# Nanobody replacements against a four-helix bundle protein

The target was a four-helix bundle protein from the bacterial candidate phyla: MLIKDFTDILAWQKAQSLAVSVITMLGKNDDITLKYEIIKAALSVPSAIAAGFERRSQGEFKEFLYLAKAKASEVRTLLLVAKDIQEIDQSTCDDLMSQVEDVSKLTYGFIKTFIDKDKKKKTTEAVA

The binder began as this 112-residue nanobody (VHH): EVQLVESGGGLVQAGGSLRLSCVASGIDVGKDIMAWYRQPPGNERDWVATIFRTDTGYADSVKGRFTVSRDNAKNTLYLQMNSLEPEDTATYYCWDVDNGIWGQGTLVTVSS

Modelled complex:
């Protein structure tokens, strides 16, 4: 792998920014029933990416990237609940949801670089 | 139909510069995760750079020398390659990560 530090991974960088946004935008609001659950899920995303980077194989790394994507979906679910019970406003929800979608897309895009690289070793451009 | 067409490759002396272009049709390069890969002769494809929205990432071997960018009005992805070294000799491919589509490649040869 040509990446030397997980902080160079775009998916990690955006996951870190999402976690900071969640804490900044929601952390001081005591009226949010699910505040702690949202924050914990948001922190789990960059944590899973970082943990996966430190594993010894690309297969293990991919497993942690799928876990990170699952945790991003958990953040999405909790945000939708918080919006539906009117504890966060539309603007806050839209901002955080956009960040969740970017993180999910980048995480899956990174997973695909492992899958498509292996596929290209066996079946070059001629297949595409 | 999605299509990616690279151009701008050629022969260049070590220390020189080239700018590669990847013109896209059937997708919006401004919305997709786009990447550059390269395949040195007789070797596997290696990641070079990725761009998504305003965010970019680079392989360590090219950091500070290569810059990925795009022009959304022209639906074109660019790779500016400076301070080229013989080790940069490869066929360069653009890749739409979201759609899984590769271009045909453009050959860059860096002579010592």
């Amino acid at each position: 792998m040509l990446i030397k530090d997980f902080t160079d991974i775009l998916a990690w960088q955006k996951a870190q920014s999402l976690a900071v946004s969640v804490i900044t935008m929601l952390g001081k609001n005591d009226d949010i029933t699910l505040k702690y659950e949202i924050i914990k899920a948001a922190l789990s995303v960059p944590s899973a990416i970082a943990a996966g980077f430190e594993r010894r194989s690309q297969g293990e790394f991919k497993e942690f990237l799928y876990l990170a994507k699952a945790k991003a979906s958990e953040v999405r679910t909790l945000l939708l609940v918080a919006k539906d019970i009117q504890e966060i406003d539309q603007s806050t929800c839209d901002d955080l949801m956009s960040q969740v979608e970017d993180v999910s897309k980048l995480t899956y895009g990174f997973i695909k670089t492992f899958i498509d690289k292996d596929k290209k070793k066996k079946t070059t451009e001629a297949v595409a | 139909e999605v299509q990616l067409v690279e151009s701008g490759g050629g022969l260049v002396q070590a220390g020189g510069s080239l700018r590669l272009s990847c013109v896209a049709s059937g997708i919006d390069v401004g919305k997709d995760i786009m990447a550059w890969y390269r395949q040195p002769p007789g070797n596997e494809r290696d990641w070079v750079a990725t761009i998504f929205r305003t965010d970019t990432g680079y392989a360590d071997s090219v950091k500070g020398r290569f810059t990925v960018s795009r022009d959304n009005a022209k639906n074109t992805l660019y790779l500016q390659m400076n301070s080229l070294e013989p080790e940069d000799t490869a066929t360069y491919y653009c890749w739409d990560v979201d759609n899984g589509i590769w271009g045909q490649g453009t050959l860059v040869t860096v002579s010592s």

The site lay mostly on helices, where the target's Leu10, Leu106, Gly109 and Thr113 offered packing surface among the charged Lys14, Asp102, Lys105 and Lys112. Target loop residues such as Lys4 and Asp116 also took part. The starting nanobody met this surface with all three CDR loops and part of its framework.

All structures and outcomes here were computed, and none was measured in an experiment. Residues are numbered sequentially along each chain, not by an antibody scheme. Each mutant was made from, and compared with, the best design at that point, called the template.

## K31R

Replacing Lys31 in CDR1 with arginine was predicted to impair binding. The lysine had made a backbone hydrogen bond to target Lys105, whereas the mutant could not be placed reliably on the target. Arginine keeps both the backbone and the positive charge, so that contact did not explain the loss.

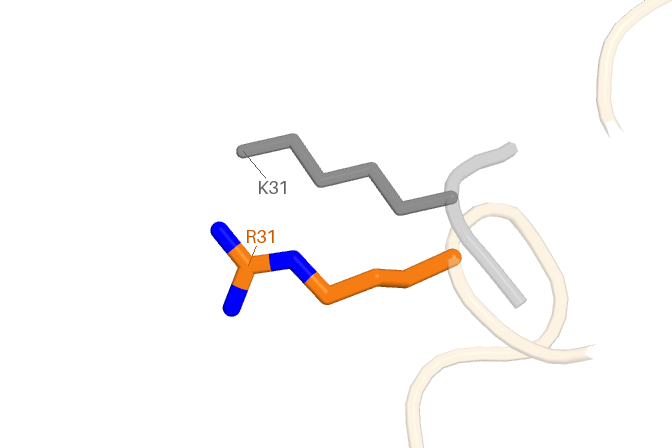
K31R, with no target residue near enough to draw; close-ups show the old side chain in gray, the new one in orange and target residues in blue. These views use one predicted model apiece and draw its polar contacts as dashes; the text goes by what most predictions agree on, which may be fewer bonds.

## I33M

With methionine in place of Ile33 in CDR1, predicted affinity was far lower. Isoleucine had rested against the target's Lys105 and Leu106, and no dependable binding mode emerged without it. A compact, branched side chain may fit this helical surface better than a longer, more flexible one.

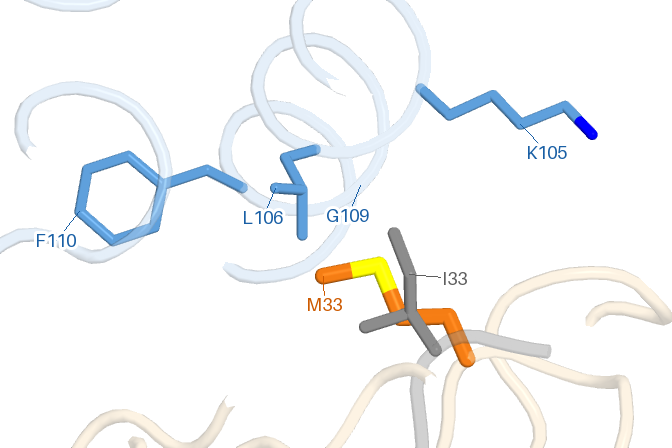
I33M beside target Lys105, Leu106, Gly109 and Phe110.

## F52T and D98E

The modelled interface deteriorated sharply when F52T in CDR2 was combined with D98E in CDR3. Binder Phe52 had covered target Asp102, Lys105 and Leu106, while binder Asp98 had formed a salt bridge with target Lys105 and a backbone hydrogen bond to target Lys112. The mutant's placement was uncertain. Threonine offers much less packing surface and glutamate moves the charge outward, so either could have been responsible.

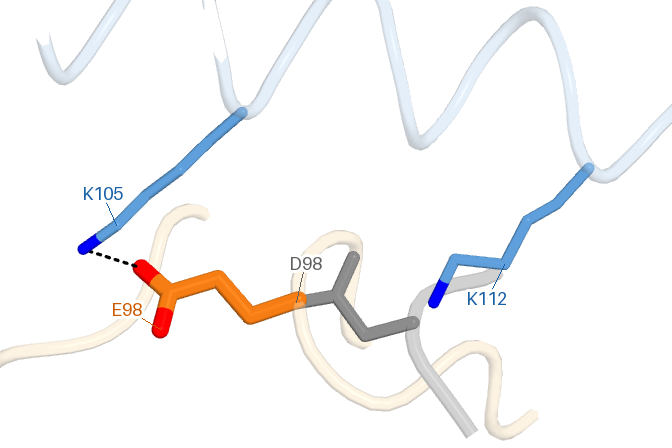
D98E with the target's Lys105 and Lys112.

## V29I

V29I, in CDR1, was predicted to improve binding. Neither valine nor isoleucine kept a lasting contact with the target, so the contacts offered no explanation. The extra carbon may have helped support the loop from within. This mutant became the template.

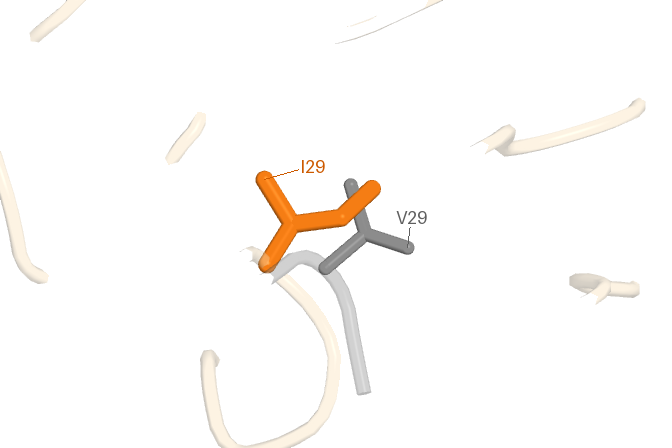
V29I, with no target residue close enough to appear.

## F52S and V97T

Predicted binding was much weaker with F52S in CDR2 and V97T in CDR3. Serine removed the ring that had lain over target Asp102, Lys105 and Leu106. Threonine added a hydroxyl where binder Val97 had packed against target Gly109 and Lys112. No trustworthy complex resulted, plausibly because nonpolar surface was lost, though the two effects could not be separated.

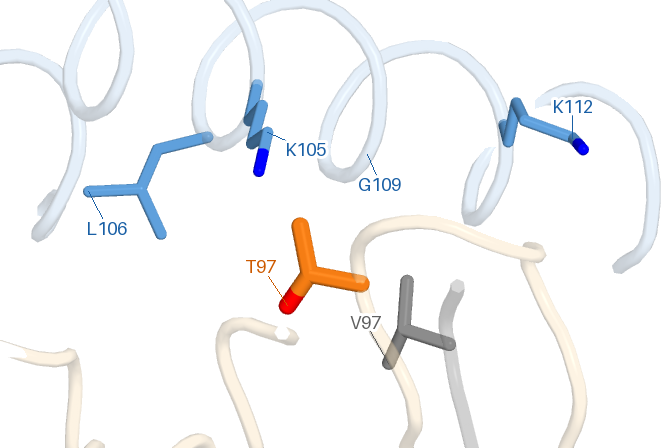
V97T among target Lys105, Leu106, Gly109 and Lys112.

## G30S

Serine in place of Gly30 in CDR1 left predicted affinity essentially unchanged. Neither residue engaged the target consistently, suggesting that there was room for a small side chain but nothing for it to gain. The template kept its glycine.

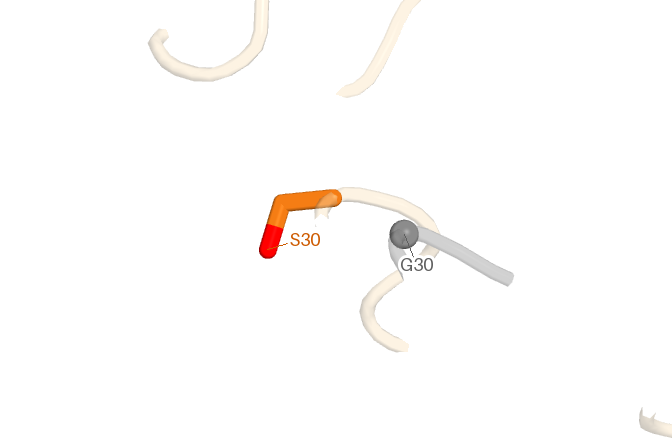
G30S, with no target residue within drawing distance.

## K31R alongside Ile29

When K31R was made on the template carrying Ile29, the modelled interaction got weaker. Arginine preserved the backbone hydrogen bond to target Lys105, but the nanobody sat differently on the target. The bulkier end of the side chain may have prompted that movement, although the contact itself gave no reason for the decline.

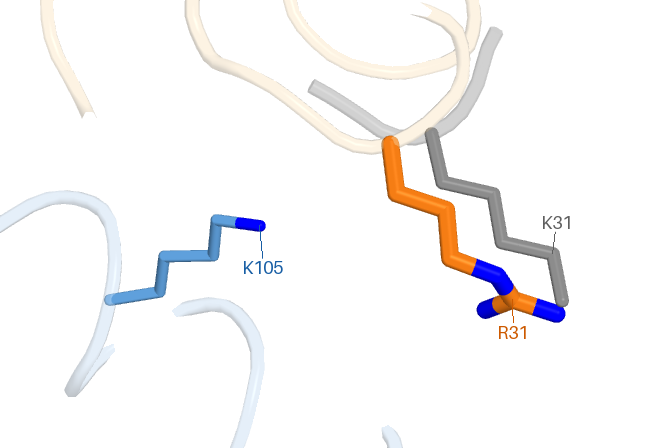
K31R next to target Lys105.

## D55N and D98L

Together, D55N in CDR2 and D98L in CDR3 were predicted to impair binding severely. Binder Asp55 had packed against target Leu10 and Lys14 and formed a salt bridge with the latter, while binder Asp98 had paired with target Lys105. The mutant had no well-defined position. Removing negative charges that faced lysines was a likely cause, with each replacement's share unknown.

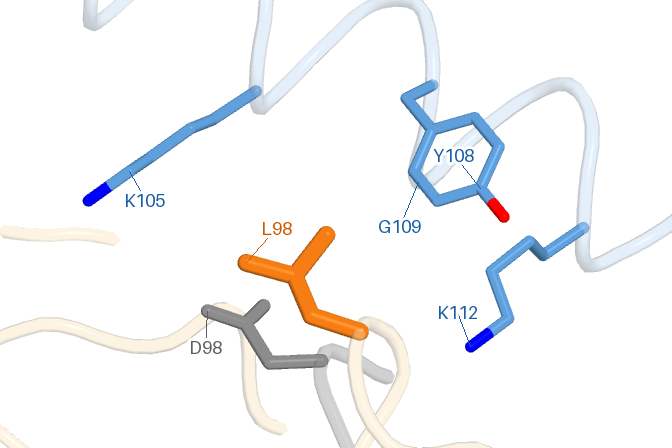
D98L with target Lys105, Tyr108, Gly109 and Lys112.

## D32Y and I33F

The neighbouring CDR1 replacements D32Y and I33F gave a far lower predicted affinity. Binder Asp32 had only grazed target Lys105, whereas binder Ile33 had packed against both that lysine and target Leu106. The new contacts could not be assigned with confidence. Aromatic rings may have crowded the helix, and the lost negative charge could also have mattered.

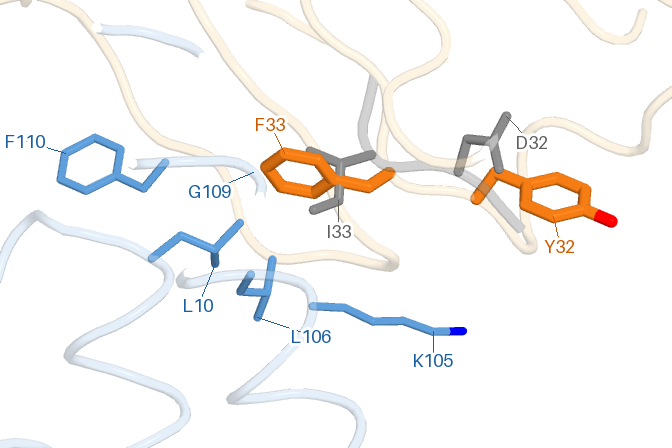
I33F and D32Y with target Leu10, Lys105, Leu106, Gly109 and Phe110.

## R53H

Predicted binding was weaker with histidine replacing Arg53 in CDR2. Arginine had lain against target Asp102 and formed a salt bridge with it, while histidine hardly reached it. Being shorter and mostly uncharged at neutral pH, histidine was probably a poorer partner for the carboxylate.

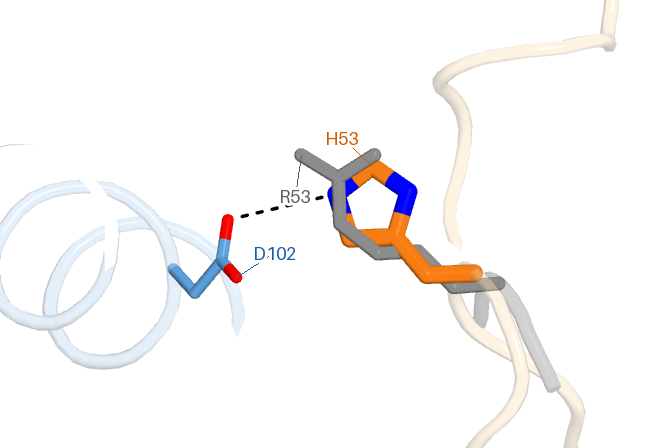
R53H and the target's Asp102.

## T50V

T50V in CDR2 made the modelled interface deteriorate. In the template, threonine had only brushed target Leu10; valine packed against it, and the nanobody shifted. An added nonpolar contact would ordinarily seem helpful, but the accompanying movement, or the loss of the hydroxyl, may have cost more than the contact supplied.

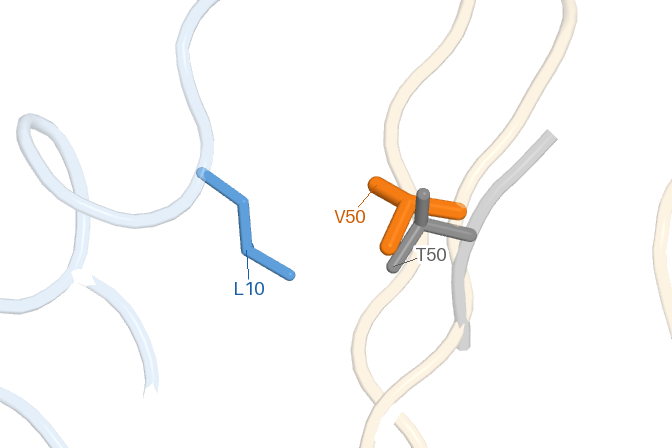
T50V beside target Leu10.

## V97S

The modelled interaction got weaker when Val97 in CDR3 became serine. The backbone hydrogen bond to target Lys112 survived, but packing against target Gly109 and Lys112 disappeared and the binder moved. A glycine leaves a shallow hollow on a helix, which valine's methyl groups probably filled better than a small polar side chain could.

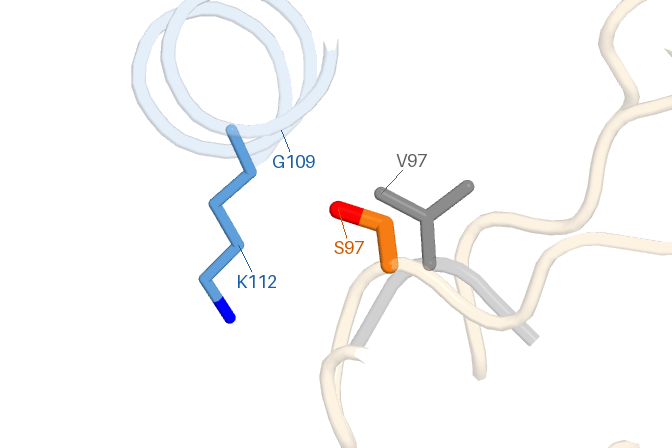
V97S with target Gly109 and Lys112.

## G57S and G100S

Predicted affinity was higher with G57S in CDR2 and G100S in CDR3. Neither glycine had held a stable contact with the target. Binder Ser57 now packed against target Leu10, and binder Ser100 hydrogen-bonded to target Lys112. The nanobody repositioned, and its Asp55 stopped packing against target Lys14 while keeping the salt bridge.

Small side chains apparently reached surface that glycine had left unused, though neither replacement could be credited alone. Both were carried into the template.

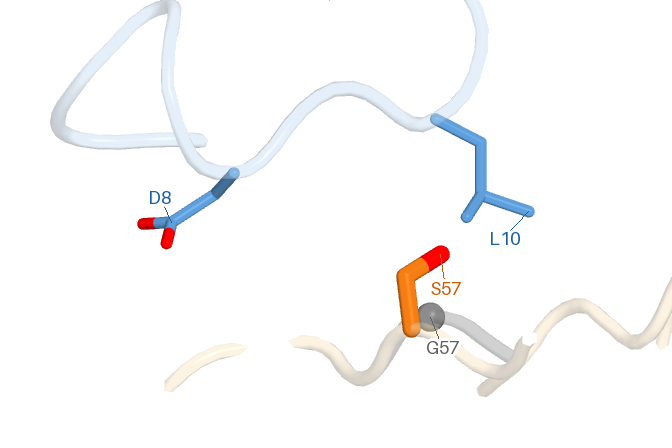
G57S near target Asp8 and Leu10.

## D55I

Isoleucine at CDR2 position 55 was predicted to impair binding greatly. Binder Asp55 had supplied the salt bridge to target Lys14, and the mutant found no convincing placement. This single replacement suggested that the lysine needed a charged or polar partner, although isoleucine's branched bulk may also have interfered.

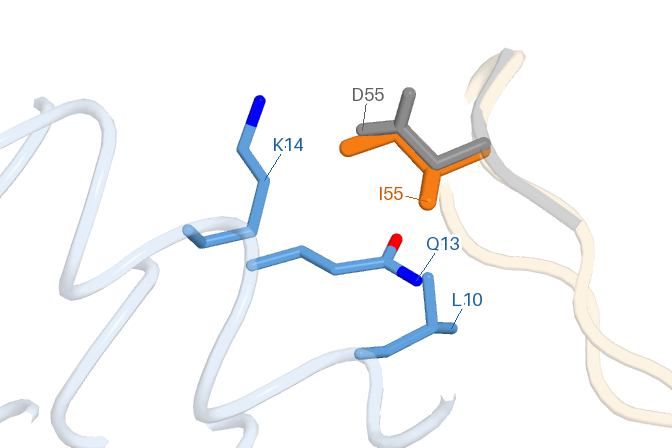
D55I laid onto the template's pose, with target Leu10, Gln13 and Lys14.

## K31R alongside Ile29, Ser57 and Ser100

On the template with the added serines, K31R left predicted binding about the same. Lysine and arginine both made the backbone hydrogen bond to target Lys105, which did not explain why the earlier penalty had gone. Arginine's effect seemed to depend on the rest of the binder, and Lys31 was retained.

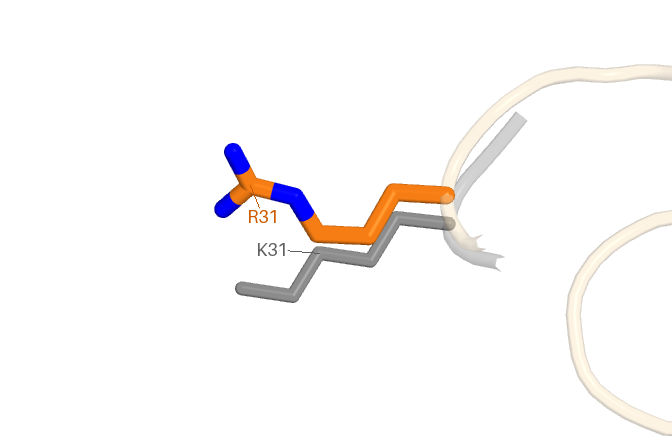
K31R, with no target residue near enough to be shown.

## D98Y

The modelled interaction got far weaker with tyrosine replacing Asp98 in CDR3. Aspartate had joined target Lys105 through a salt bridge and target Lys112 through a backbone hydrogen bond; the mutant's binding geometry was unresolved. A large neutral ring was probably a poor substitute for a short acid beside these lysines.

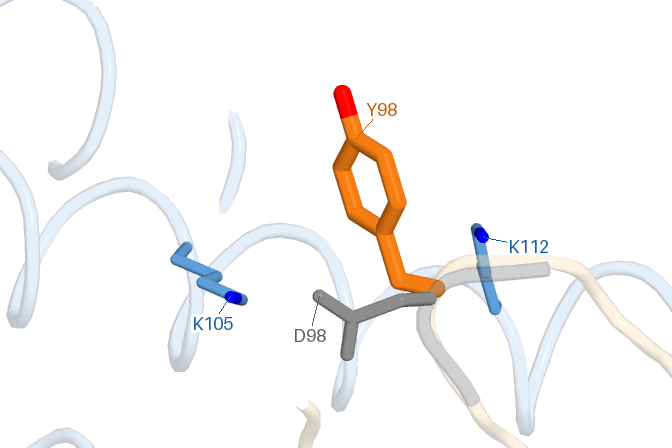
D98Y superimposed on the template's pose, with target Lys105 and Lys112.

## W95R

The modelled interface improved when Trp95 in CDR3 became arginine. Tryptophan had packed against target Lys112 and Thr113. Arginine instead hydrogen-bonded to the backbones of target Lys112 and Lys117 and lay against Lys117. In the binder's framework, Tyr37 gained a hydrogen bond to the backbone of target Thr113, and Trp47 gained packing against target Thr113 and Phe114. Binder Thr50 lost its contact with target Leu10.

Where a helix gives way to a loop, backbone carbonyls are often exposed, which may have suited a long hydrogen-bond donor. Removing the bulky ring may also have let the framework approach. Arg95 joined the template.

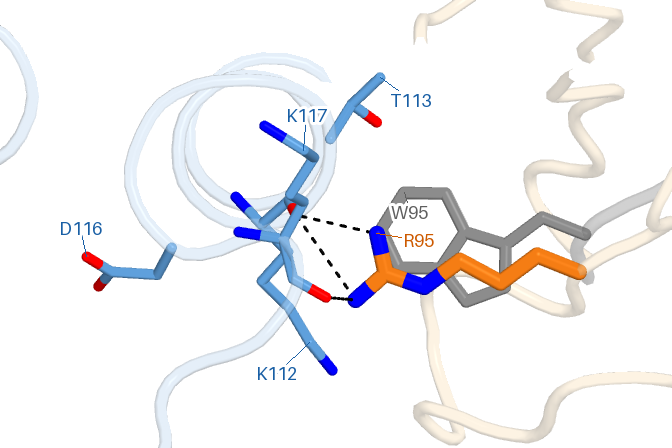
W95R with target Lys112, Thr113, Asp116 and Lys117.

## D32E and F52L

Combining D32E in CDR1 with F52L in CDR2 made predicted binding far weaker. Binder Asp32 had made only glancing contact with target Lys105, while binder Phe52 had spanned target Asp102, Lys105 and Leu106. The mutant could not be positioned with any certainty. Leucine may have been unable to reproduce the ring's broad, flat contact, but an effect of the longer acid could not be excluded.

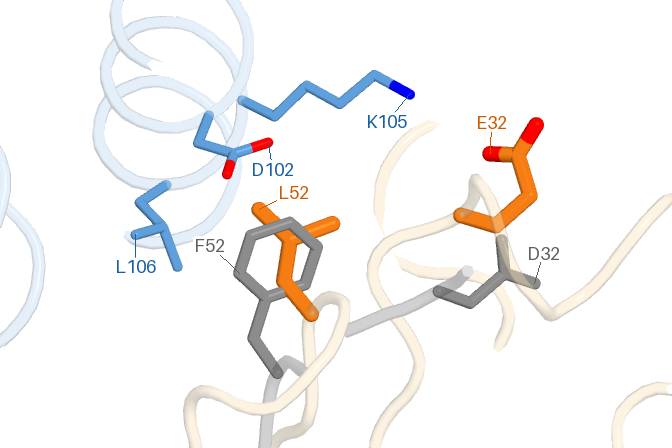
F52L and D32E with target Asp102, Lys105 and Leu106.

## R53H and D98Y

Predicted affinity was much lower for the mutant pairing R53H in CDR2 with D98Y in CDR3. Binder His53 made a hydrogen bond to target Asp102 where arginine had made a salt bridge. Binder Tyr98 leaned on target Tyr108, giving up aspartate's links to target Lys105 and Lys112.

The nanobody also moved, so that its Tyr37 lost the hydrogen bond to target Thr113, and its Asp55 and Ser57 no longer packed against target Lys14 and Leu10, respectively. Neutral contacts apparently could not make up for the charge pairs, consistent with each replacement's earlier result alone.

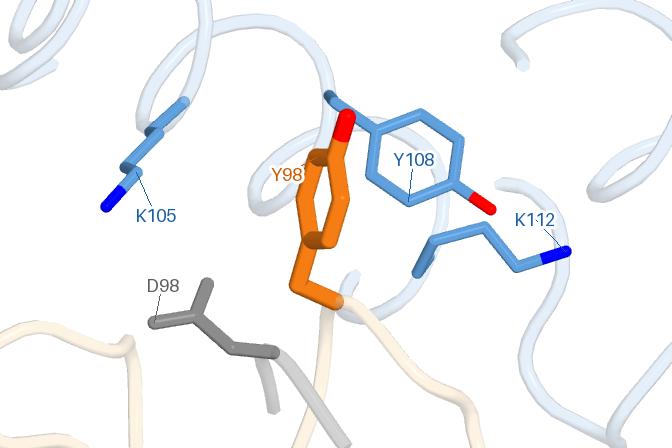
D98Y among target Lys105, Tyr108 and Lys112.

## The design with V29I, G57S, W95R and G100S

The best design overall was the last template: EVQLVESGGGLVQAGGSLRLSCVASGIDIGKDIMAWYRQPPGNERDWVATIFRTDTSYADSVKGRFTVSRDNAKNTLYLQMNSLEPEDTATYYCRDVDNSIWGQGTLVTVSS

Its predicted binding was far stronger than that of the starting nanobody, and its interface was modelled with confidence.

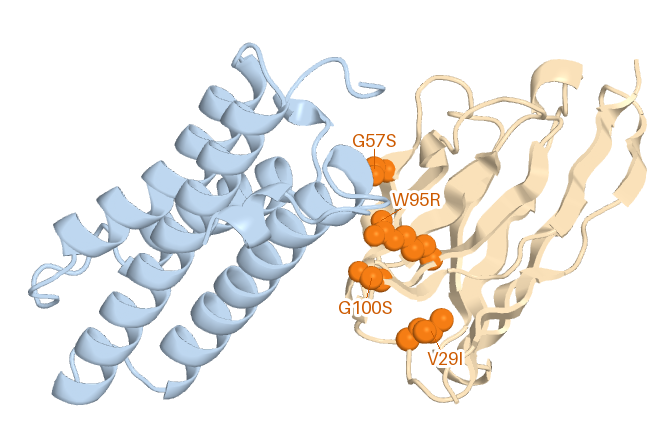
The whole final complex, with the target in pale blue, the binder in pale orange and the side chains that differ from the start as orange spheres.

## What this target wanted from a binder

The predictions favored closely fitted nonpolar side chains on the helical surface from target Asp102 to Lys112: a ring at binder Phe52 and compact, branched residues at binder Ile33 and Val97. The case for Phe52 was less direct, since it was only ever replaced alongside another residue. They also favored complementary charges, with the binder's Asp55, Asp98 and Arg53 facing the target's Lys14, Lys105 and Asp102, respectively.

The predicted gains came from a long hydrogen-bond donor, binder Arg95, reaching the target's backbone, from the small polar pair of binder Ser57 and Ser100, and from binder Ile29, which had no lasting contact. The binder's framework residues Tyr37, Trp47 and Asp60 also contacted the target but were never varied.

The predictions argued against removing the salt bridges at binder positions 53, 55 and 98, placing longer or bulkier residues at 33, giving up the ring at 52, or making 97 small and polar. Even conservative replacements could carry a modelled cost: valine at binder position 50 did so despite adding contact, and arginine at 31 was neutral at best.